# A minibinder against a Succinivibrio helix-turn-helix protein

The starting design is a helical minibinder of 71 residues. Its target is a helix-turn-helix domain-containing protein from Succinivibrio, possibly just one domain of it.

Target: MYECSKLADNSKSVCPIARTVELIGGKYKAVILWHLKNETLRYSQLHRKISCATDKMLAQQLRELENDGLITRKVYPVVPPKTEYSLTQEGNLIIPVLEAMREFEEKFSGNKK

Starting design: STADELAAARLIKGIYEDPNGLDPDQYEAELRKKDPDAADDFKHYRLMYGDPAGIDKYIAKLEKKLAAEQQ

Co-folded model of the target and the binder:
Amino acid sequence: MYECSKLADNSKSVCPIARTVELIGGKYKAVILWHLKNETLRYSQLHRKISCATDKMLAQQLRELENDGLITRKVYPVVPPKTEYSLTQEGNLIIPVLEAMREFEEKFSGNKK
Amino acid sequence: STADELAAARLIKGIYEDPNGLDPDQYEAELRKKDPDAADDFKHYRLMYGDPAGIDKYIAKLEKKLAAEQQ
């Protein structure tokens, strides 16, 4: 039997939908992944695209995405260090889901007339 | 690479430990006057790996990782 419910006896959800929400949940994780579609971005470029986010919040969410294997980070040994982010192969698997989320929002907004 | 990450961490440590240099906040502020993108990258690095208290621990972690990769 499969249930989308809170964690009872472990630290992880057993529901695939809940696991996916946990993976990309957070204020900016999905937006970060979307902006990395088909491109590598320097941190400063990514921050300009998500300018409402604080540096602290973005750093935390980028760290979590990297730890979860969805993005990779490349650090160049220059002064100051330049940091770039890209999707991993696993991170790219989420892009069709994000496309569907965008399509849902567009249809939902159009129906509010 | 691990070697590139270690080199970057050591460069940043040199900035932190310069006794005649600017502290990290002052260094970032001066950098922001010249190159805002570089200042954002520096601030980001500080948040990811810590100010002076954290950088030595991070360097030690990278040194262990690099040694393991070379075995």
């Amino acid at each position: 039997m499969y249930e989308c419910s809170k964690l009872a006896d472990n630290s992880k959800s057993v529901c695939p939908i809940a696991r996916t929400v946990e993976l990309i949940g957070g204020k900016y994780k999905a937006v970060i992944l979307w902006h990395l579609k088909n491109e590598t971005l320097r941190y400063s470029q990514l921050h300009r695209k998500i300018s409402c986010a604080t540096d602290k919040m973005l750093a935390q969410q980028l760290r979590e995405l990297e730890n979860d294997g969805l993005i990779t980070r490349k650090v160049y040994p220059v002064v100051p260090p330049k940091t770039e982010y890209s999707l991993t192969q696993e991170g790219n698997l989420i892009i069709p889901v994000l496309e569907a989320m965008r399509e849902f929002e567009e249809k939902f907004s159009g129906n509010k007339k | 690479s691990t070697a590139d990450e270690l080199a970057a961490a050591r460069l940043i440590k040199g900035i932190y430990e310069d006794p005649n240099g600017l502290d990290p906040d002052q260094y970032e502020a001066e950098l922001r006057k010249k190159d805002p993108d570089a200042a954002d990258d520096f601030k980001h690095y500080r948040l990811m790996y810590g100010d002076p208290a954290g950088i030595d621990k991070y360097i030690a972690k990278l040194e262990k990782k690099l040694a393991a990769e070379q075995q």

The binder's first helix lies along a strand of the target and the loop from Pro77 to Pro81. Its third helix meets the other side of that loop and the target's helices around Tyr43 and Asp55. All structures and binding effects here are computed predictions, not experimental measurements.

Each step makes one or more swaps in the working design, the best version so far.

## The third helix and the target's loop

Is His44Ile/Leu47Lys likely to hurt the interaction with the target?

Result: Yes, a large loss is predicted. The binder's His44 touches the target's Tyr43, Ala59, Thr83 and Tyr85, and hydrogen-bonds to Tyr85. Isoleucine cannot make that bond and reaches only Tyr43 and Asp55. Lys47 gives up leucine's contacts with the target's Asp55, Ala59 and Arg63, and the binder's Lys43 loses its salt bridge to Asp55. Either swap could be responsible.

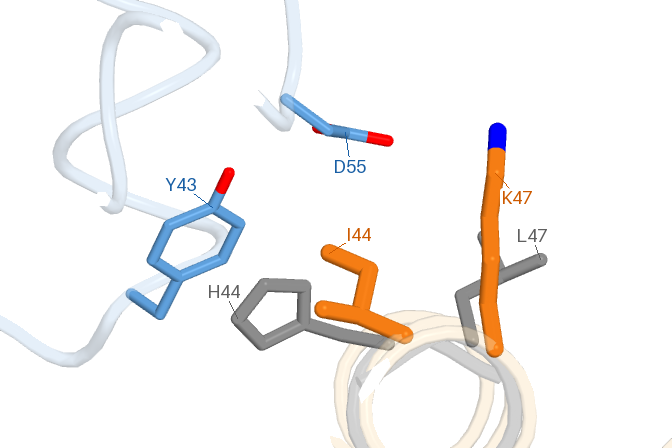
His44Ile/Leu47Lys near the target's Tyr43 and Asp55, with the old binder laid onto the new pose, old side chains in gray, new ones in orange and target residues in blue. In every panel, a dashed line is a polar contact in that particular model; a bond that most other predictions lack is treated as absent in the text.

Say we engineer Tyr49His into the binder. Gain, loss, or no real change?

Result: A predicted gain, and His49 joins the working design. Tyrosine hydrogen-bonds to the target's Arg73, whereas the shorter histidine only grazes it. That bond appears dispensable, but the contacts do not explain the improvement.

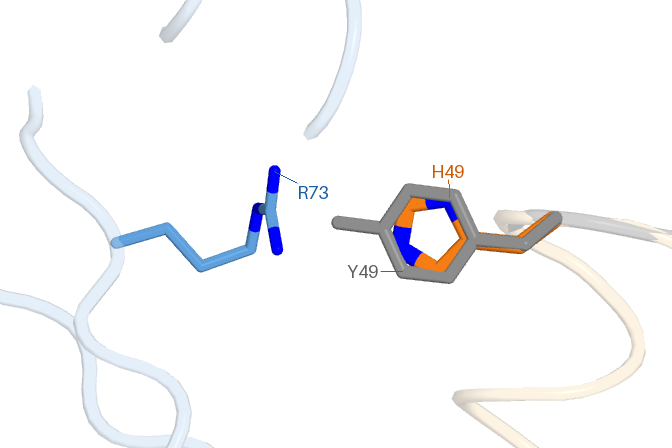
Tyr49His beside the target's Arg73.

What does Lys43Ala/Tyr45Pro do to the strength of the complex?

Result: It weakens it greatly in the model. Alanine has neither the reach nor the charge to keep lysine's salt bridge with the target's Asp55. Pro45 still touches the target's Pro81, but proline tends to disrupt a helix, so both swaps are suspect. New hydrogen bonds from the binder's Asp40 and Asp41 do not rescue the design.

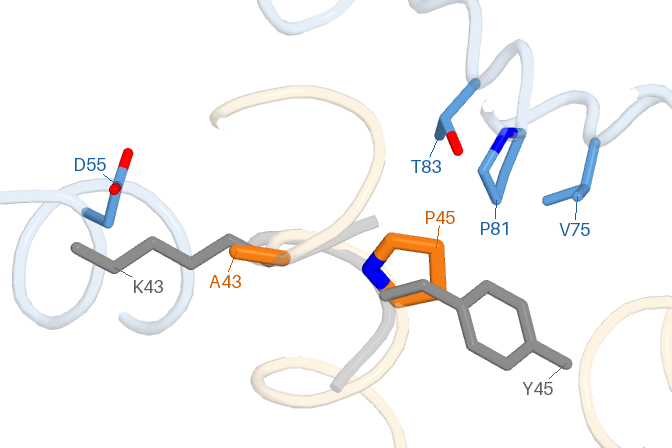
Lys43Ala/Tyr45Pro with the target's Asp55, Val75, Pro81 and Thr83.

Is the Phe42Val variant a stronger or weaker binder than the working design?

Result: Weaker, by prediction. The binder's Phe42 brushes the target's Pro80 and Pro81, while valine rests against Pro81 alone. With so little contact at stake, the cause may lie within the binder, since valine fills less space and favors helices less.

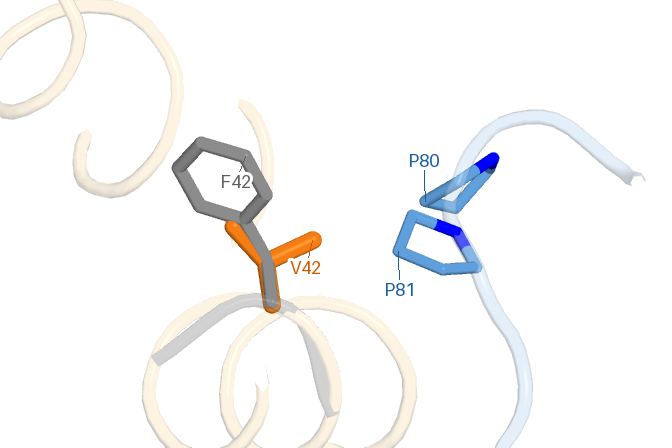
Phe42Val by the target's Pro80 and Pro81.

## The first helix and the surrounding positions

Does binding survive Glu5Leu/Tyr27Glu intact?

Result: No, it is predicted to weaken sharply. In the first helix, Leu5 trades a salt bridge with the target's Arg73 for nonpolar contact with Val75. In the second, Glu27 loses tyrosine's light touch on the target's Val79. The binder's Ala7 also leaves the target's Pro77. The two swaps cannot be judged separately.

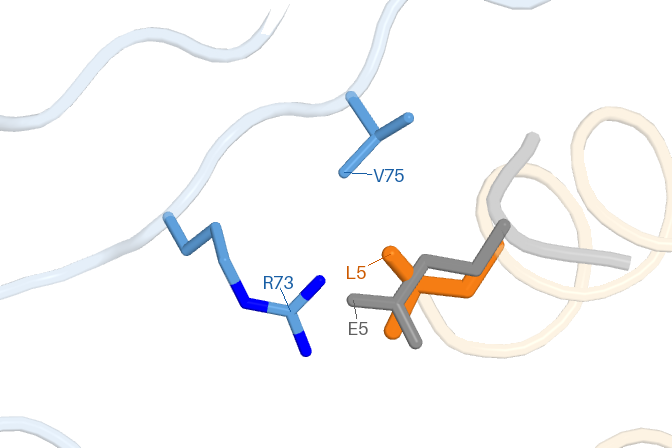
Glu5Leu with the target's Arg73 and Val75.

Is Pro52Glu likely to hurt the interaction?

Result: No, it probably stays the same, and the swap is not kept. Neither residue at this fourth-helix position makes lasting contact with the target. The salt bridge from the binder's Glu5 to the target's Arg73 disappears without apparent cost, which suggests that its loss alone does not explain the previous step.

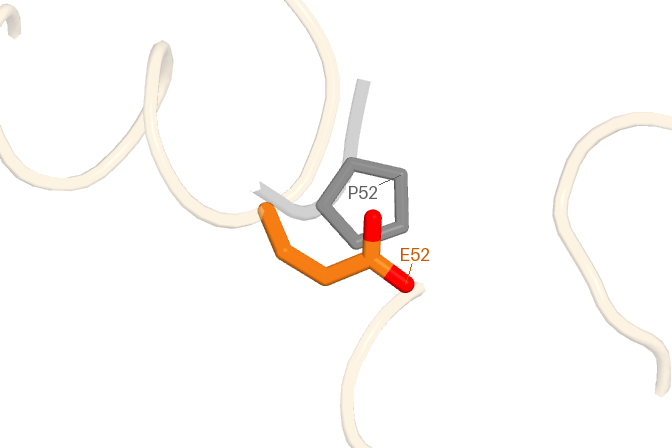
Pro52Glu, with no target residue close enough to draw.

## Side chains facing the target's helices and loop

Say we introduce Lys43Trp/His44Val. Gain, loss, or no real change?

Result: A large predicted loss. The model cannot place the binder reliably, so the new contacts are unknown. Tryptophan lacks the charge that pairs with the target's Asp55, and valine cannot hydrogen-bond to its Tyr85. Removing both polar links may leave the third helix poorly anchored.

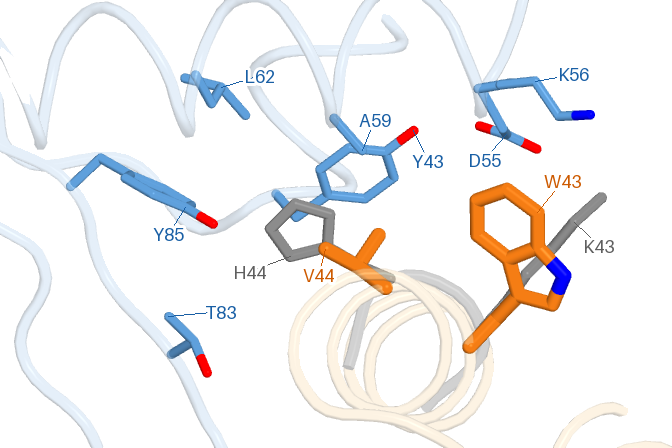
Lys43Trp/His44Val with the target's Tyr43, Asp55, Lys56, Ala59, Leu62, Thr83 and Tyr85.

What does Leu11Ile/Gly54Ala do to the strength of the complex?

Result: It is predicted to strengthen it, and both swaps are carried forward. Like leucine, Ile11 lies against the target's nonpolar Pro77, Val78 and Val79. Position 54 stays clear of the target, though alanine may steady the fourth helix better than glycine. The binder's Asp41 gains contact with the target's Lys82 and drops a hydrogen bond to the backbone of its Ser44. Neither swap can take sole credit.

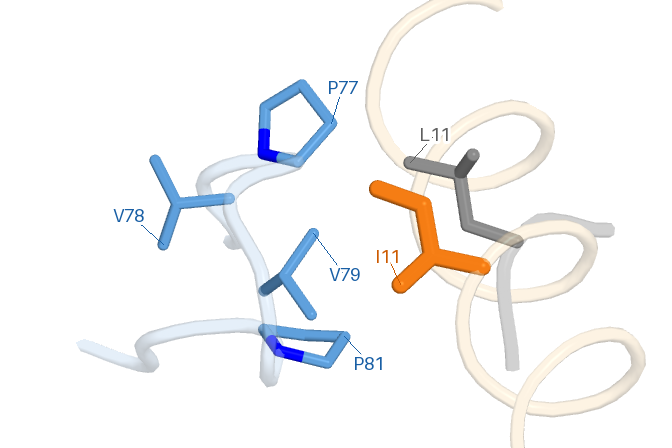
Leu11Ile against the target's Pro77, Val78, Val79 and Pro81.

Is the Leu47Ile variant stronger or weaker than the working design?

Result: Neither, it is modelled as about on par and is not kept. Isoleucine retains leucine's contacts with the target's Asp55 and Ala59, adds Lys56, and hydrogen-bonds through its backbone to Arg63. The extra contacts bring no evident benefit.

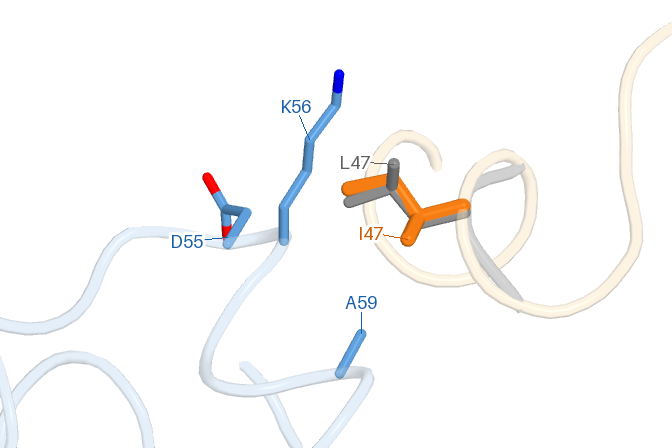
Leu47Ile with the target's Asp55, Lys56 and Ala59.

Does binding survive Phe42Trp/His44Phe intact?

Result: No, the predicted loss is large. Trp42 meets the target's Pro80 as phenylalanine does. Phe44 keeps the target's Tyr43 and Ala59 but loses Thr83 and Tyr85, hydrogen bond included. This suggests that the site needs histidine's polar ring, although the bulkier tryptophan could also contribute.

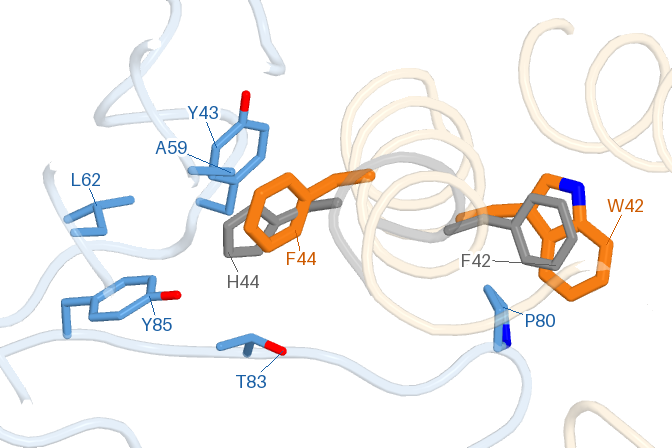
Phe42Trp/His44Phe with the target's Tyr43, Ala59, Leu62, Pro80, Thr83 and Tyr85.

Is Asp23Thr/Leu47Ile likely to hurt the interaction?

Result: No, little change is expected, and neither swap is adopted. Position 23 lies in a binder loop and has no stable target contact before or after. Ile47 again adds the target's Lys56 to Asp55 and Ala59, with the same outcome as on its own.

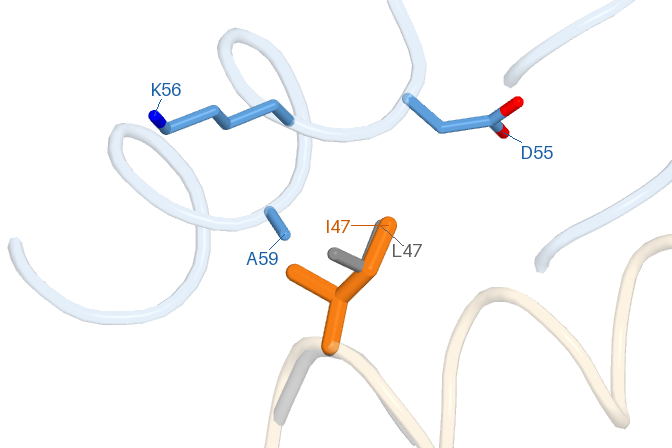
Leu47Ile beside the target's Asp55, Lys56 and Ala59.

Say we build in Ala8Met/Lys43Asp. Gain, loss, or no real change?

Result: A large loss, the model predicts. Asp43 puts a negative charge where lysine pairs with the target's negative Asp55, and the contact vanishes. Met8 adds the target's Val75 to alanine's contacts with Pro77 and Pro81, while the binder's His44 slips off the target's Thr83. Charge repulsion is a plausible cause, but crowding by methionine is not excluded.

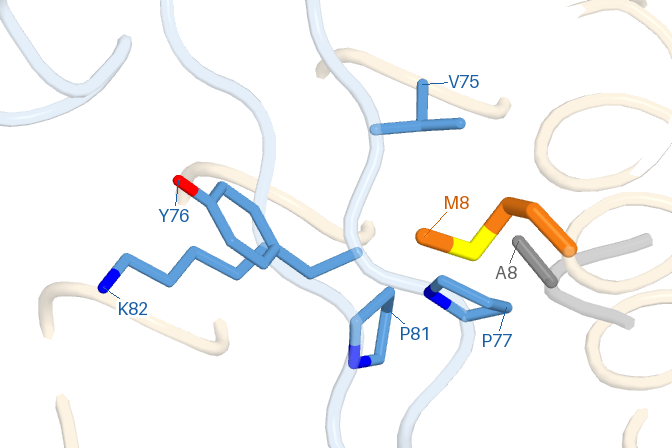
Ala8Met with the target's Val75, Tyr76, Pro77, Pro81 and Lys82.

What does Leu47Ile/Pro52Leu do to the strength of the complex?

Result: It strengthens it in the model, and both swaps enter the working design. Ile47 keeps the target's Asp55 and exchanges Ala59 for Lys56. Leu52, like proline, has no lasting target contact. Since Leu47Ile alone changes little, the gain seems to need Leu52, alone or in combination. Simply removing proline is an unlikely explanation, because glutamate there brings no gain, and the contacts offer no clear reason.

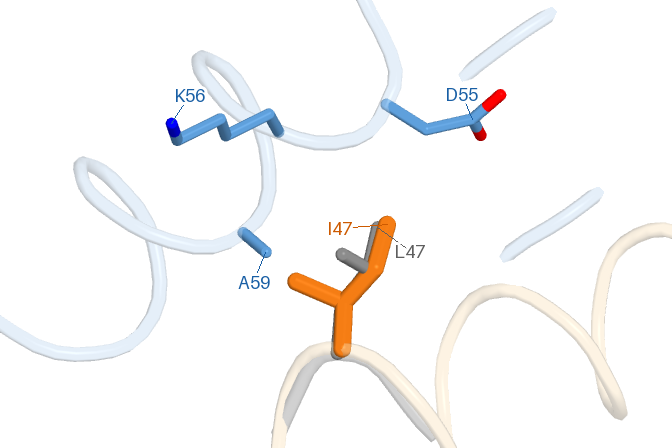
Leu47Ile near the target's Asp55, Lys56 and Ala59.

## Contacts around the target's Arg48, Pro77 and Asp55

Is the Asp37Ser variant stronger or weaker than the working design?

Result: Neither, it is predicted to be about level, and aspartate stays. The binder's Asp37 touches the target's Ser44 and forms a salt bridge with its Arg48. Serine hydrogen-bonds to that arginine instead, so a charge here appears optional.

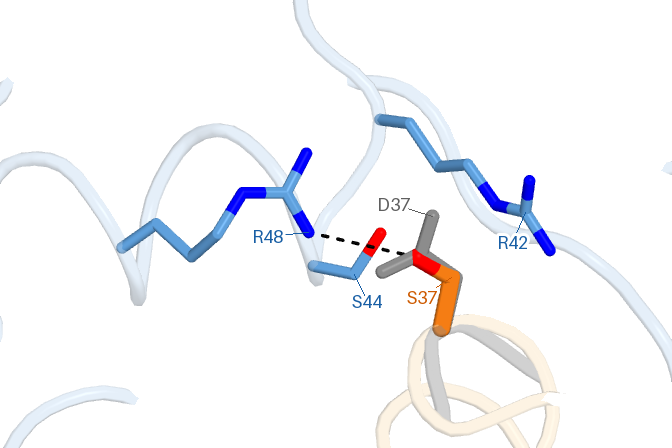
Asp37Ser with the target's Arg42, Ser44 and Arg48.

Does binding survive Ile11Val/Leu31Phe intact?

Result: No, it is expected to weaken. The shorter Val11 keeps the target's Val79 and Pro81 but no longer reaches Pro77 or Val78. In the second helix, Phe31 adds the target's Val79 to leucine's contact with Pro80. Thinner coverage of the loop may be the cost, though the larger ring could also fit poorly.

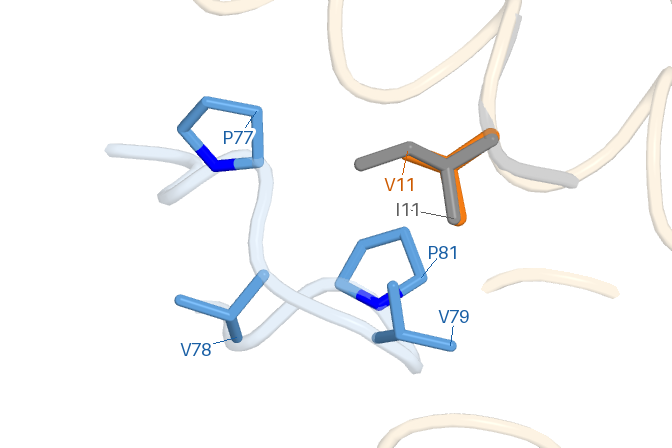
Ile11Val against the target's Pro77, Val78, Val79 and Pro81.

Is Asp4Glu/Asp37Ser likely to hurt the interaction?

Result: No, it probably stays about the same, and neither swap is kept. Glu4 rests on the target's Pro77 just as aspartate does. Ser37 now only skims the target's Arg42, Ser44 and Arg48, further evidence that the salt bridge to Arg48 is dispensable.

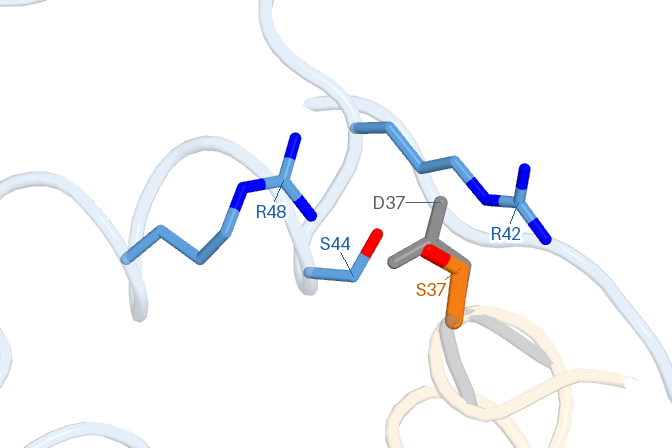
Asp37Ser near the target's Arg42, Ser44 and Arg48.

Say we engineer in Tyr27Asn/Asp37Ile. Gain, loss, or no real change?

Result: A predicted loss. Asn27 gives up tyrosine's faint contact with the target's Val79 and Pro80. Ile37 leaves the target's Ser44 and Arg48 for its Arg42, which the binder's Asp41 stops leaning on. Since serine is tolerated at 37, lost charge is an unlikely cause. A nonpolar branch may suit this polar patch badly, or the tyrosine may matter.

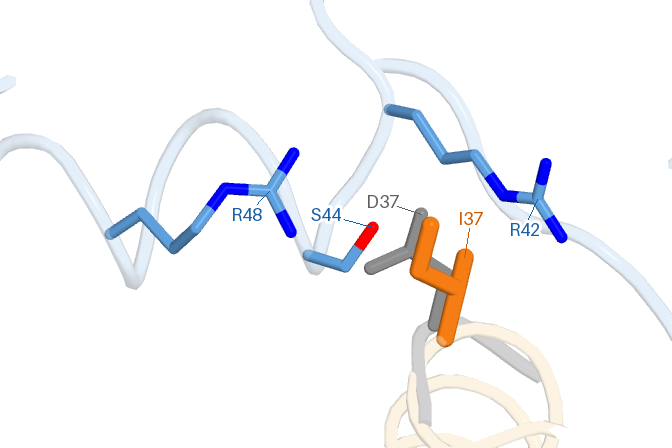
Tyr27Asn/Asp37Ile, shown at position 37 with the target's Arg42, Ser44 and Arg48.

What does Lys43Arg do to the strength of the complex?

Result: Nothing notable is predicted, and lysine stays. Arginine preserves both the contact and the salt bridge with the target's Asp55, consistent with a need for a long, positive side chain.

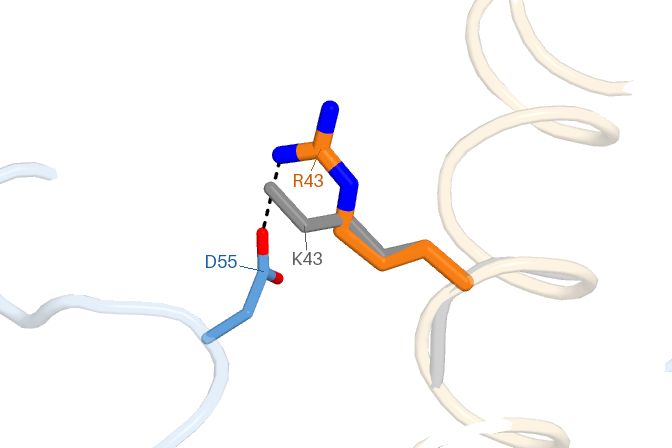
Lys43Arg with the target's Asp55.

## The interface as a whole

The best design carries Leu11Ile/Leu47Ile/Tyr49His/Pro52Leu/Gly54Ala. It is predicted to bind far better than the starting design, and its interface is modelled with confidence.

Final design: STADELAAARIIKGIYEDPNGLDPDQYEAELRKKDPDAADDFKHYRIMHGDLAAIDKYIAKLEKKLAAEQQ

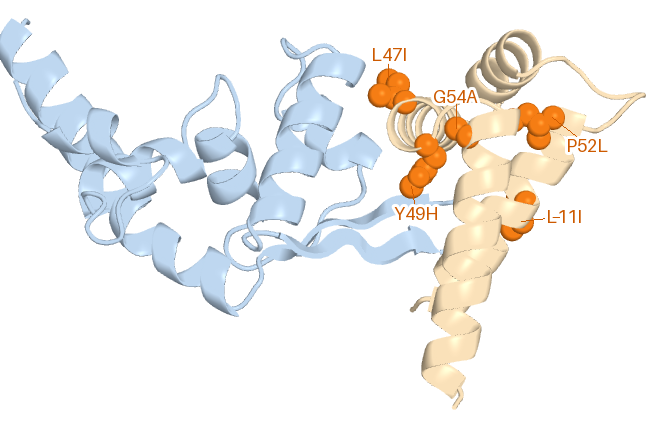
The final complex, with the target in pale blue, the binder in pale orange and side chains that differ from the start as orange spheres.

What does this target want from a binder? On the third helix, the predictions favor lysine or arginine at 43, paired with the target's Asp55, and histidine at 44, hydrogen-bonded to its Tyr85. Every variant that removes either feature fares far worse, though each includes a second swap. The binder's Asp41 pairs with the target's Arg42, and its Met48 covers the target's Ala59 and Arg63, but neither is varied. Leucine or isoleucine suits binder position 47, and aspartate or serine suits 37.

Against the target's Pro77 to Pro81 loop, the predictions favor nonpolar cover from the binder's Ala8, Ile11, Leu31 and Phe42. They also favor His49, Leu52 and Ala54 in the binder, the last two only as parts of paired swaps.

The predictions argue against valine at binder position 42. With less certainty, because the swaps come in pairs, they also argue against a neutral or acidic residue at 43, a nonpolar one at 37 or 44, proline at 45, a shorter side chain at 11, and replacing the binder's Tyr27.